# Redesigning a nanobody against acylphosphatase

The target is acylphosphatase from Alphaproteobacteria.

Target sequence: MSVRVIVRGHVQGVGFRAWTAATARSYQLSGWVRNRSDGTVEAIFHGDKDDVSAMLEACEDGPLAARVQAIDTETIDSGQIEPGFRQKPTLMTA

Starting nanobody, numbered sequentially along the chain: DVQLVESGGGLVQPGGSLRLSCAASESIDGIHTMAWYRQGPGEQRELVAVIFRGGRTYYADSVKGRFTISRDNAKNMVYLLMSNLRPEDTAVYYCNRINREPWGQGTQVTVSS

Co-folded model of the target and the binder:
């Protein structure tokens, strides 16, 4: 199962990406996480359906300093998701 | 932030049972996610079990069917009931809100014949 996630709120500059990577690895998920220049955090989670679901619920909390206001989720095709979980550079949205 | 203090660890024979406790310094009613982790000798800390506010639970494959996580919001407690313990369950067990610093002291569980 593969999902694309957009996390909205006070979610940048609070350790959200590092927290996401560590937590996703605890759930044995593949994918990546990055900031977007519009202030959101984008992630891809790929793995077992139950593991992905648990990760999404964990994202409602996030790290201590985060305030998550909304999480947009979209099921996607898993065709380009490499094994492992990584942090990616900020996506500049023009 | 909420302080979390683990207790209830000890030495137990294979096949035995233990109940770990996690005492919170403040109300946990508003806390969505509570979890147990463990770290064995020379190993990385690994997720063991999670309980969400709605009562949904999650378990690592290595402990499914043997461990039960629960929470008592009135007492500000989270529990891990461990049954049919094995030597590979030997570890320091930590209560946490999912990868949030700081980590507590943990409670040692040793399973040895």
């Amino acid at each position: 199962m593969s999902v694309r996630v957009i996390v909205r709120g006070h979610v940048q500059g609070v350790g959200f990406r590092a927290w996401t990577a560590a937590t996703a690895r605890s759930y044995q998920l593949s994918g990546w996480v990055r900031n977007r220049s519009d202030g959101t955090v984008e992630a891809i989670f790929h793995g077992d359906k139950d593991d992905v679901s648990a990760m999404l619920e964990a994202c409602e909390d996030g790290p201590l300093a985060a305030r998550v206001q909304a999480i947009d989720t979209e099921t996607i095709d898993s065709g380009q998701i490499e094994p492992g979980f990584r942090q990616k550079p900020t996506l500049m949205t023009a | 932030d909420v302080q979390l203090v683990e207790s209830g660890g000890g030495l137990v024979q294979p096949g035995g049972s233990l109940r770990l406790s996690c005492a919170a310094s403040e109300s946990i009613d508003g806390i969505h996610t509570m979890a147990w982790y463990r770290q064995g000798p020379g190993e990385q800390r690994e997720l063991v079990a999670v309980i969400f506010r709605g009562g949904r639970t999650y378990y690592a494959d290595s402990v499914k069917g043997r461990f039960t996580i629960s929470r008592d919001n009135a007492k500000n407690m989270v529990y891990l009931l461990m049954s049919n313990l094995r030597p590979e369950d030997t570890a320091v067990y930590y209560c946490n809100r999912i990868n949030r610093e700081p980590w507590g002291q943990g409670t040692q569980v040793t399973v040895s014949s």

All structures and effects on binding described here are computational predictions, not measurements.

## 1. Mutant I98V

The CDR3 substitution I98V ranked about level with the starting design, which remained the current lead. Ile98 had packed against the target's Trp19 and Thr23 and hydrogen-bonded to Trp19 through its backbone. The shorter valine kept only the backbone bond, suggesting that the isoleucine's packing contributed little.

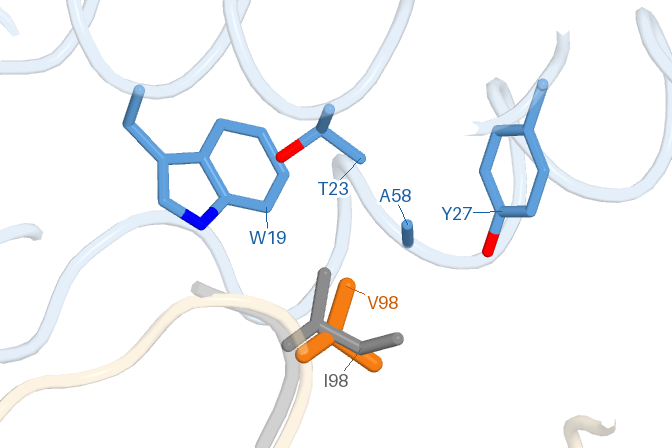
I98V near the target's Trp19 and Thr23, with the old side chain gray, the new one orange and target residues blue. Dashes in these pictures mark polar contacts in a single prediction; the discussion ignores those that don't recur across predictions.

## 2. Mutant T33N, R53K, R100N

Together, T33N in CDR1, R53K in CDR2 and R100N in CDR3 ranked far higher, and this mutant became the current lead. Asn33 kept threonine's hydrogen bonds to the target's Asp61 and added a bond to the Glu57 backbone. Lys53 formed a salt bridge with Asp61, whereas the arginine had made no steady contact.

Arg100 had bonded to the backbone of the target's Asp61 and Gly62 and packed on Leu64. Asn100 instead lay against the loop residues Pro63 and Leu64 and bonded to the Leu64 backbone. This mutant alone could not apportion the gain among its substitutions.

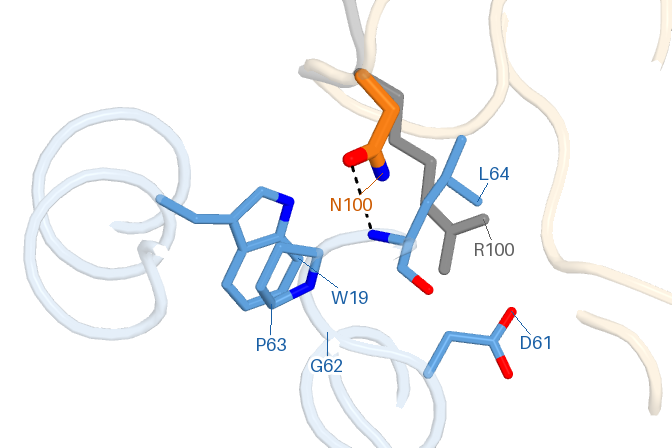
R100N beside the target's Asp61, Gly62, Pro63 and Leu64.

## 3. Mutant Y58A

With Y58A in CDR2, the design ranked far lower than the current lead. Tyr58 had packed against the target's Tyr27, Asp51 and Ala54 while hydrogen-bonding to Asp51. Alanine kept no steady contact, so the drop probably reflected the loss of both the ring and its hydroxyl.

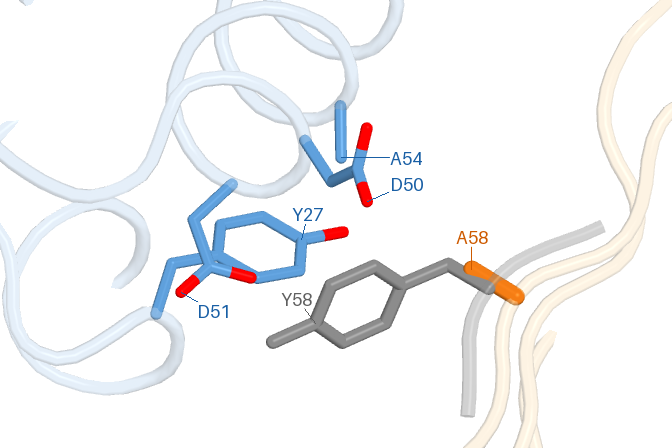
Y58A with the target's Tyr27, Asp51 and Ala54.

## 4. Mutant R56W

R56W, also in CDR2, ranked far lower. Arg56 had formed a salt bridge with the target's Glu57 and hydrogen bonds to Ser53 and the Asp50 backbone. Tryptophan packed on the target's Ser53, Ala54 and Glu57 but made no polar bonds. Bulk seemed a poor replacement for hydrogen bonding on this acidic stretch of helix.

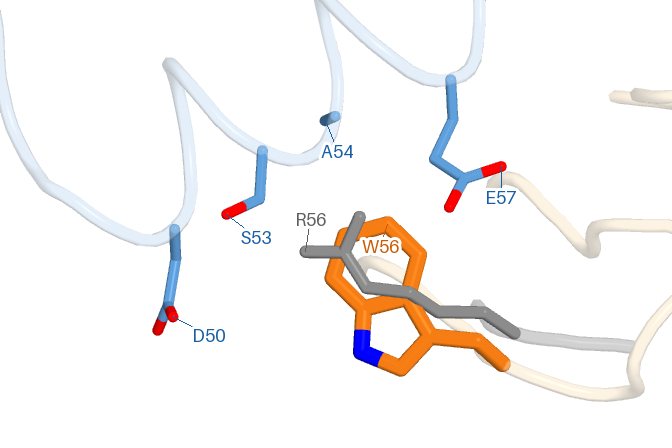
R56W with the target's Asp50, Ser53, Ala54 and Glu57.

## 5. Mutant R56V

Placing valine at the same CDR2 position, R56V, gave a design that ranked far lower. No reliable binding pose emerged, so its contacts could not be read. Valine's side chain cannot form the arginine's polar bonds to the target's Ser53 and Glu57, which may explain the result.

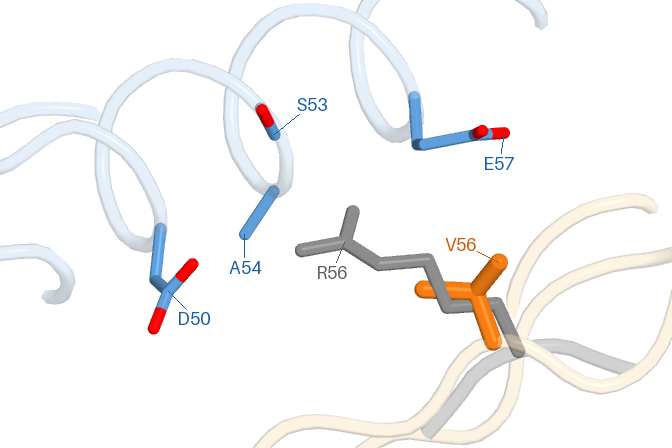
R56V near the target's Ser53 and Glu57.

## 6. Mutant Y58M

The CDR2 mutant Y58M ranked far below the current lead. Methionine preserved tyrosine's packing on the target's Tyr27 and Ala54 but lost all contact with Asp51. The binder's Asn33 also lost a hydrogen bond to the target's Asp61. A flexible hydrophobic chain apparently did only part of tyrosine's job.

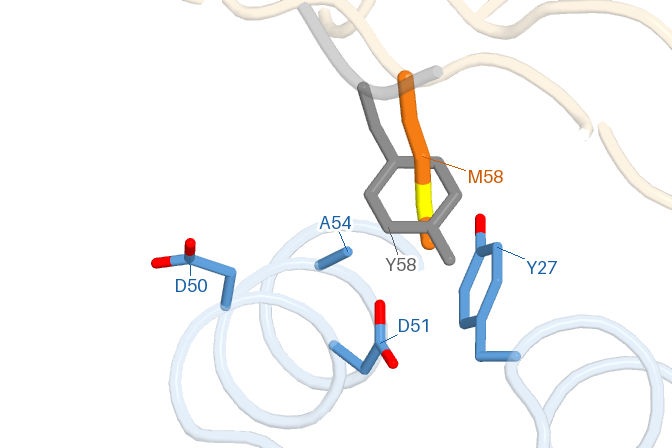
Y58M with the target's Tyr27, Asp51 and Ala54.

## 7. Mutant I98L

I98L in CDR3 ranked higher and was carried forward as the current lead. Leucine retained the backbone hydrogen bond to the target's Trp19 and added packing on Ala58. It branches farther from the backbone than isoleucine or valine, which plausibly let it reach that small hydrophobic side chain. The gain came even though the binder's Asn33 lost its backbone-mediated bonds to the target's Glu57 and Asp61.

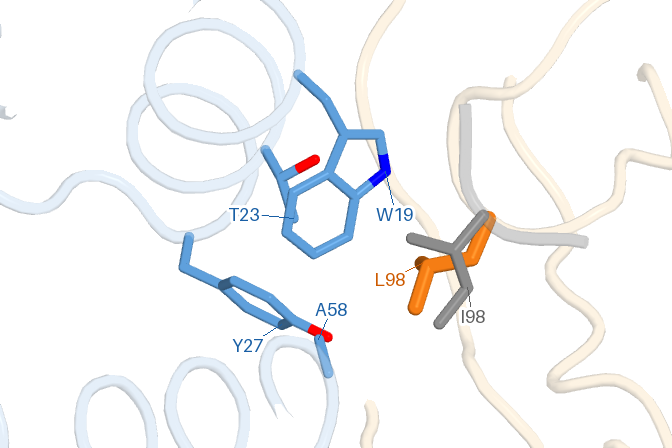
I98L among the target's Trp19, Thr23, Tyr27 and Ala58.

## 8. Mutant N100R

Restoring the original CDR3 arginine with N100R left the design ranked far lower. Arg100 bonded to the backbone of the target's Asp61, Gly62 and Pro63 and still touched Leu64, but lacked asparagine's Pro63 packing and its bond to the Leu64 backbone. The binder's Arg97 also lost its packing on Leu64. The compact amide seemed to fit this loop better, suggesting that R100N had contributed to the gain in mutant 2.

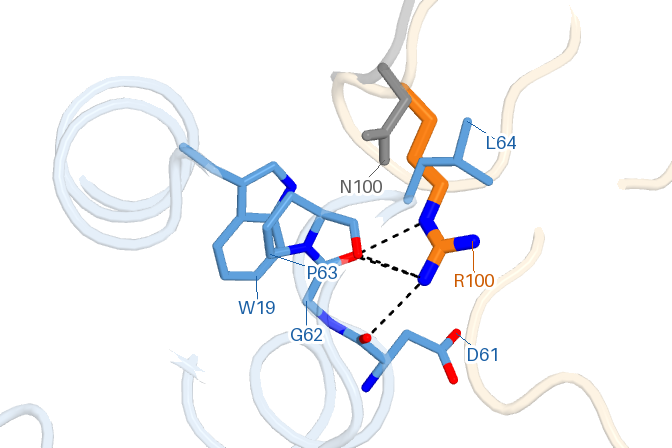
N100R beside the target's Asp61, Gly62, Pro63 and Leu64.

## 9. Mutant V50I

V50I, a small enlargement in CDR2, ranked far lower. Val50 had only grazed the target's Tyr27, whereas isoleucine packed against it. The contacts did not explain the drop, though the extra methyl group may have crowded the site.

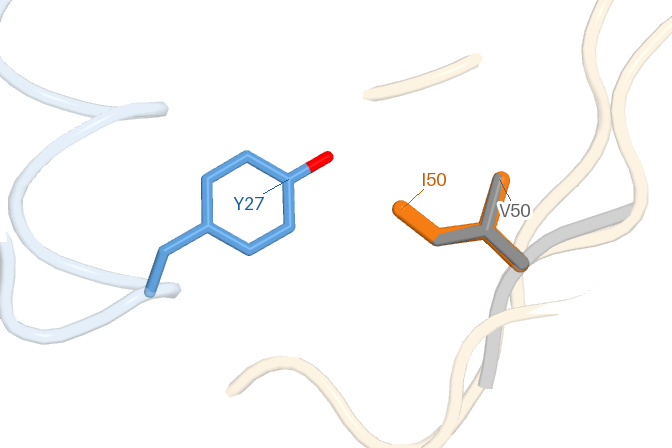
V50I next to the target's Tyr27.

## 10. Mutant H32Y, F52M, R97Y

The combination of H32Y in CDR1, F52M in CDR2 and R97Y in CDR3 ranked far lower. Tyr32 packed on the target's Leu64, which histidine had scarcely reached, and Tyr97 kept arginine's contact with that residue. Met52 retained phenylalanine's packing on the target's Glu57 and Ala58 but lost Ala54. The binder's Leu98 also came away from the target's Ala58. Poorer packing along the helix may have mattered, but no single substitution could be blamed.

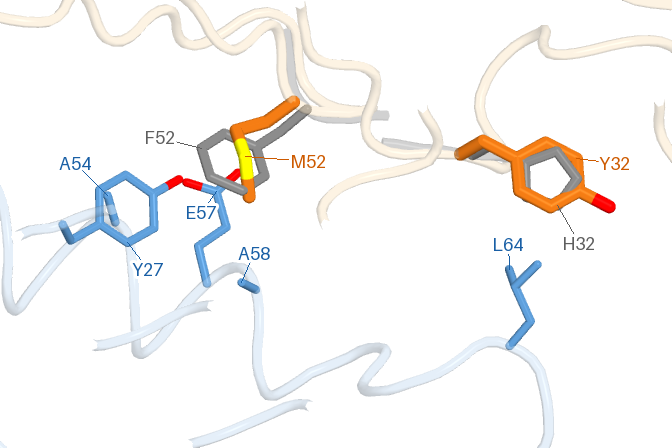
F52M and H32Y with the target's Ala54, Glu57, Ala58 and Leu64.

## 11. Mutant R56L, R97L, E101S

Combining R56L in CDR2 with R97L and E101S in CDR3 produced a mutant that ranked far lower and could not be placed confidently on the target. In the current lead, Arg56 bonded to the target's Ser53 and Glu57, Arg97 packed on Leu64, and Glu101 only brushed Leu64. The result fitted the earlier hydrophobic replacements of Arg56, although the other substitutions may have contributed.

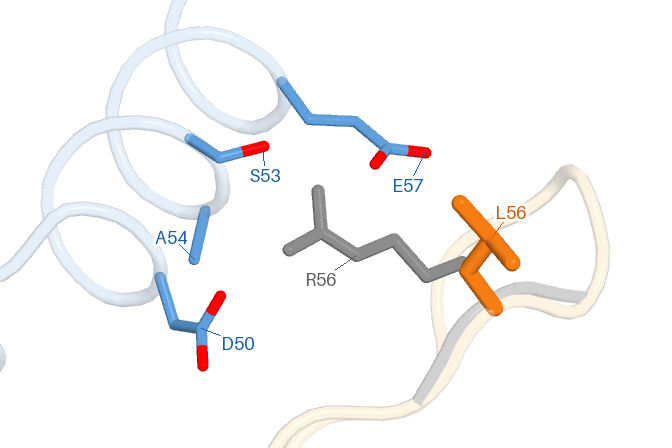
R56L, with the mutant laid onto the earlier design's pose, near the target's Ser53 and Glu57.

## 12. Mutant F52L

On its own, F52L in CDR2 ranked far lower. Phe52 had spanned the target's Ala54, Glu57 and Ala58, while leucine reached only Glu57. The binder's Tyr58 also lost its hold on the target's Asp51. The broad ring probably covered the small alanines better and helped position the tyrosine.

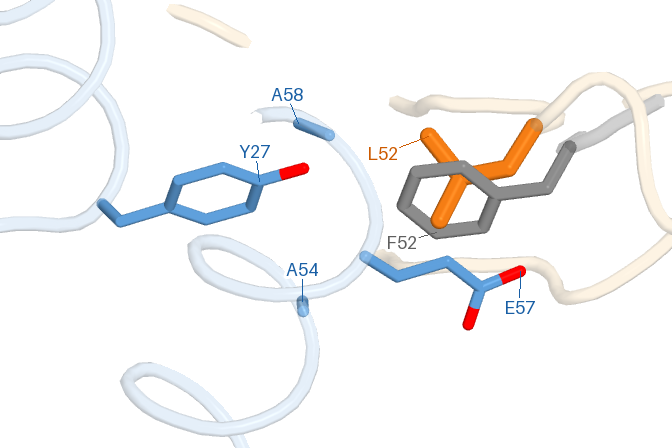
F52L with the target's Ala54, Glu57 and Ala58.

## 13. Mutant Y58R

For Y58R in CDR2, the ranking was far lower. Arginine formed a salt bridge with the target's Asp51 and packed on Asp50, but gave up tyrosine's packing on Tyr27 and Ala54. Methionine had kept that packing without the polar bond. Taken together, these mutants suggested that the position needed both, as tyrosine supplied.

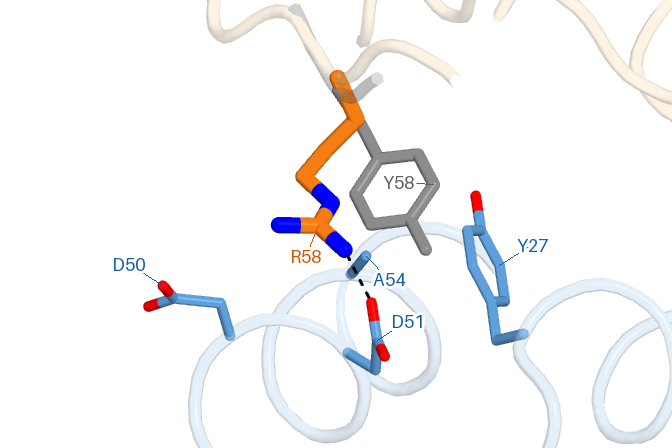
Y58R with the target's Tyr27, Asp50, Asp51 and Ala54.

## 14. Mutant V50L

The CDR2 substitution V50L ranked far lower. The model found no dependable pose, leaving nothing to compare with valine's glancing contact with the target's Tyr27. Since isoleucine had also fared poorly, there may have been little room for a side chain larger than valine.

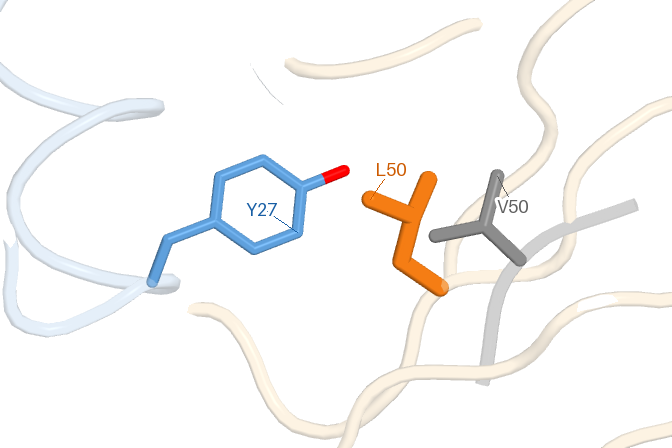
V50L next to the target's Tyr27.

## 15. Mutant F52L, R97D, L98H

A mutant carrying F52L in CDR2 plus R97D and L98H in CDR3 ranked far lower, with its position on the target uncertain. It replaced residues that had packed on the target's Ala54, Glu57, Ala58 and Leu64, and added negative charge against an acidic surface. F52L alone had already caused a large drop, so the effects of the other substitutions remained unknown.

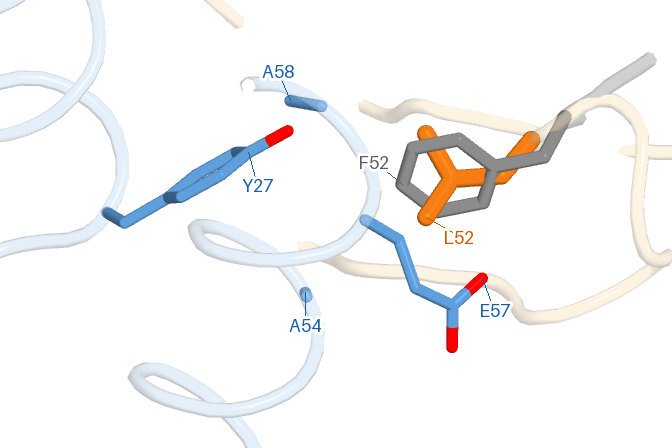
F52L near the target's Tyr27, Ala54, Glu57 and Ala58.

## 16. Mutant R56T

R56T in CDR2 ranked about the same as the current lead, which was retained. Threonine gave up the salt bridge and the contacts with the target's Ser53, but hydrogen-bonded to Glu57 and packed against it. Valine has nearly the same shape without the hydroxyl, and it had ranked far lower. A polar bond to Glu57 therefore seemed more important here than charge or length.

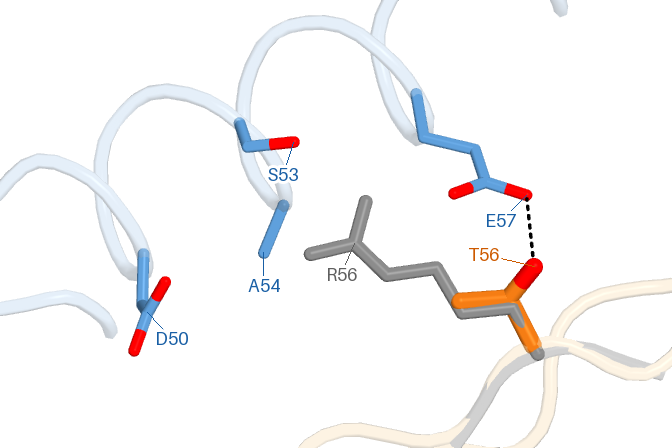
R56T with the target's Ser53 and Glu57.

## 17. Mutant G54R

With G54R in CDR2, the design ranked higher and became the current lead. Gly54 had made no steady contact, whereas arginine formed salt bridges with the target's Glu57 and Glu60. These acids lie about one helical turn apart, so a long, positive side chain could reach both. The gain likely came from adding this pairing without sacrificing an existing contact.

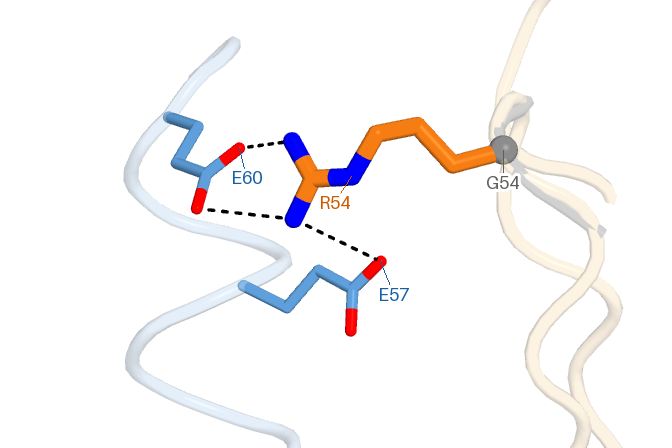
G54R with the target's Glu57 and Glu60.

## 18. Mutant N33D, R54S, N99S

N33D in CDR1, R54S in CDR2 and N99S in CDR3 together ranked far lower and yielded no trustworthy pose. In the current lead, Asn33 bonded to the target's Asp61, Arg54 paired with Glu57 and Glu60, and Asn99 bonded to Thr23. Aspartate might repel Asp61, and serine cannot form salt bridges, but the individual effects could not be separated.

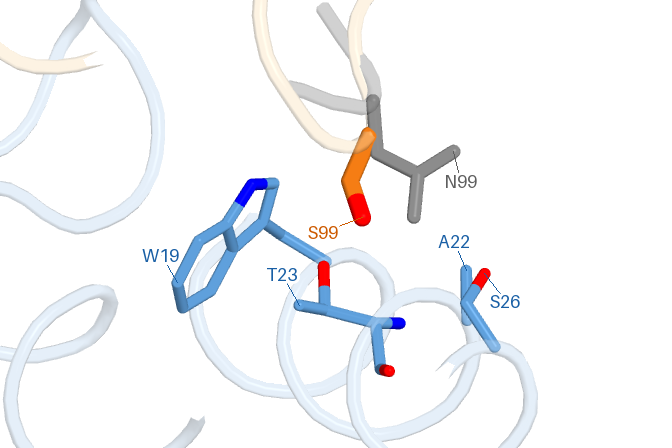
N99S, with the mutant laid onto the earlier design's pose, near the target's Trp19, Ala22, Thr23 and Ser26.

## What this target wants from a binder

The best design was mutant 17, carrying T33N, R53K, G54R, I98L and R100N. It ranked far higher than the starting nanobody, and its interface was predicted with confidence.

Final sequence: DVQLVESGGGLVQPGGSLRLSCAASESIDGIHNMAWYRQGPGEQRELVAVIFKRGRTYYADSVKGRFTISRDNAKNMVYLLMSNLRPEDTAVYYCNRLNNEPWGQGTQVTVSS

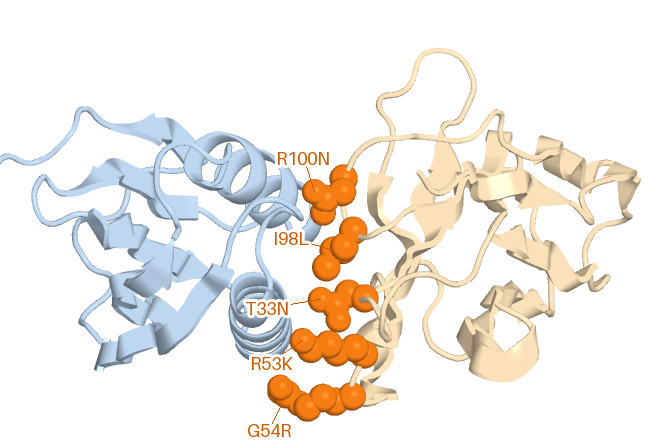
The final complex, with the target pale blue, the binder pale orange and side chains that differ from the start as orange spheres.

The predictions favored positive charges and hydrogen-bond donors facing the target's acidic helix. The binder's Arg54 paired with Glu57 and Glu60, while its Lys53 and Asn33 engaged Asp61, though those last two were never tested singly. Binder position 56 appeared to need a polar bond to Glu57, from either arginine or threonine.

They also favored well-fitted packing: the binder's Phe52 over the target's Ala54 and Ala58, Leu98 against Ala58, and Tyr58 against Tyr27 with a hydrogen bond to Asp51. At the target's Pro63 and Leu64, asparagine was preferred to arginine at binder position 100. The binder's Leu47, Arg97 and Asn99 completed the interface, at the target's Ser26 and Tyr27, Leu64, and Thr23 respectively.

The predictions argued against hydrophobic replacements at binder position 56, enlarging Val50, and removing the aromatic ring of Phe52 or Tyr58. A new contact did not guarantee stronger predicted binding, especially when it displaced a useful one.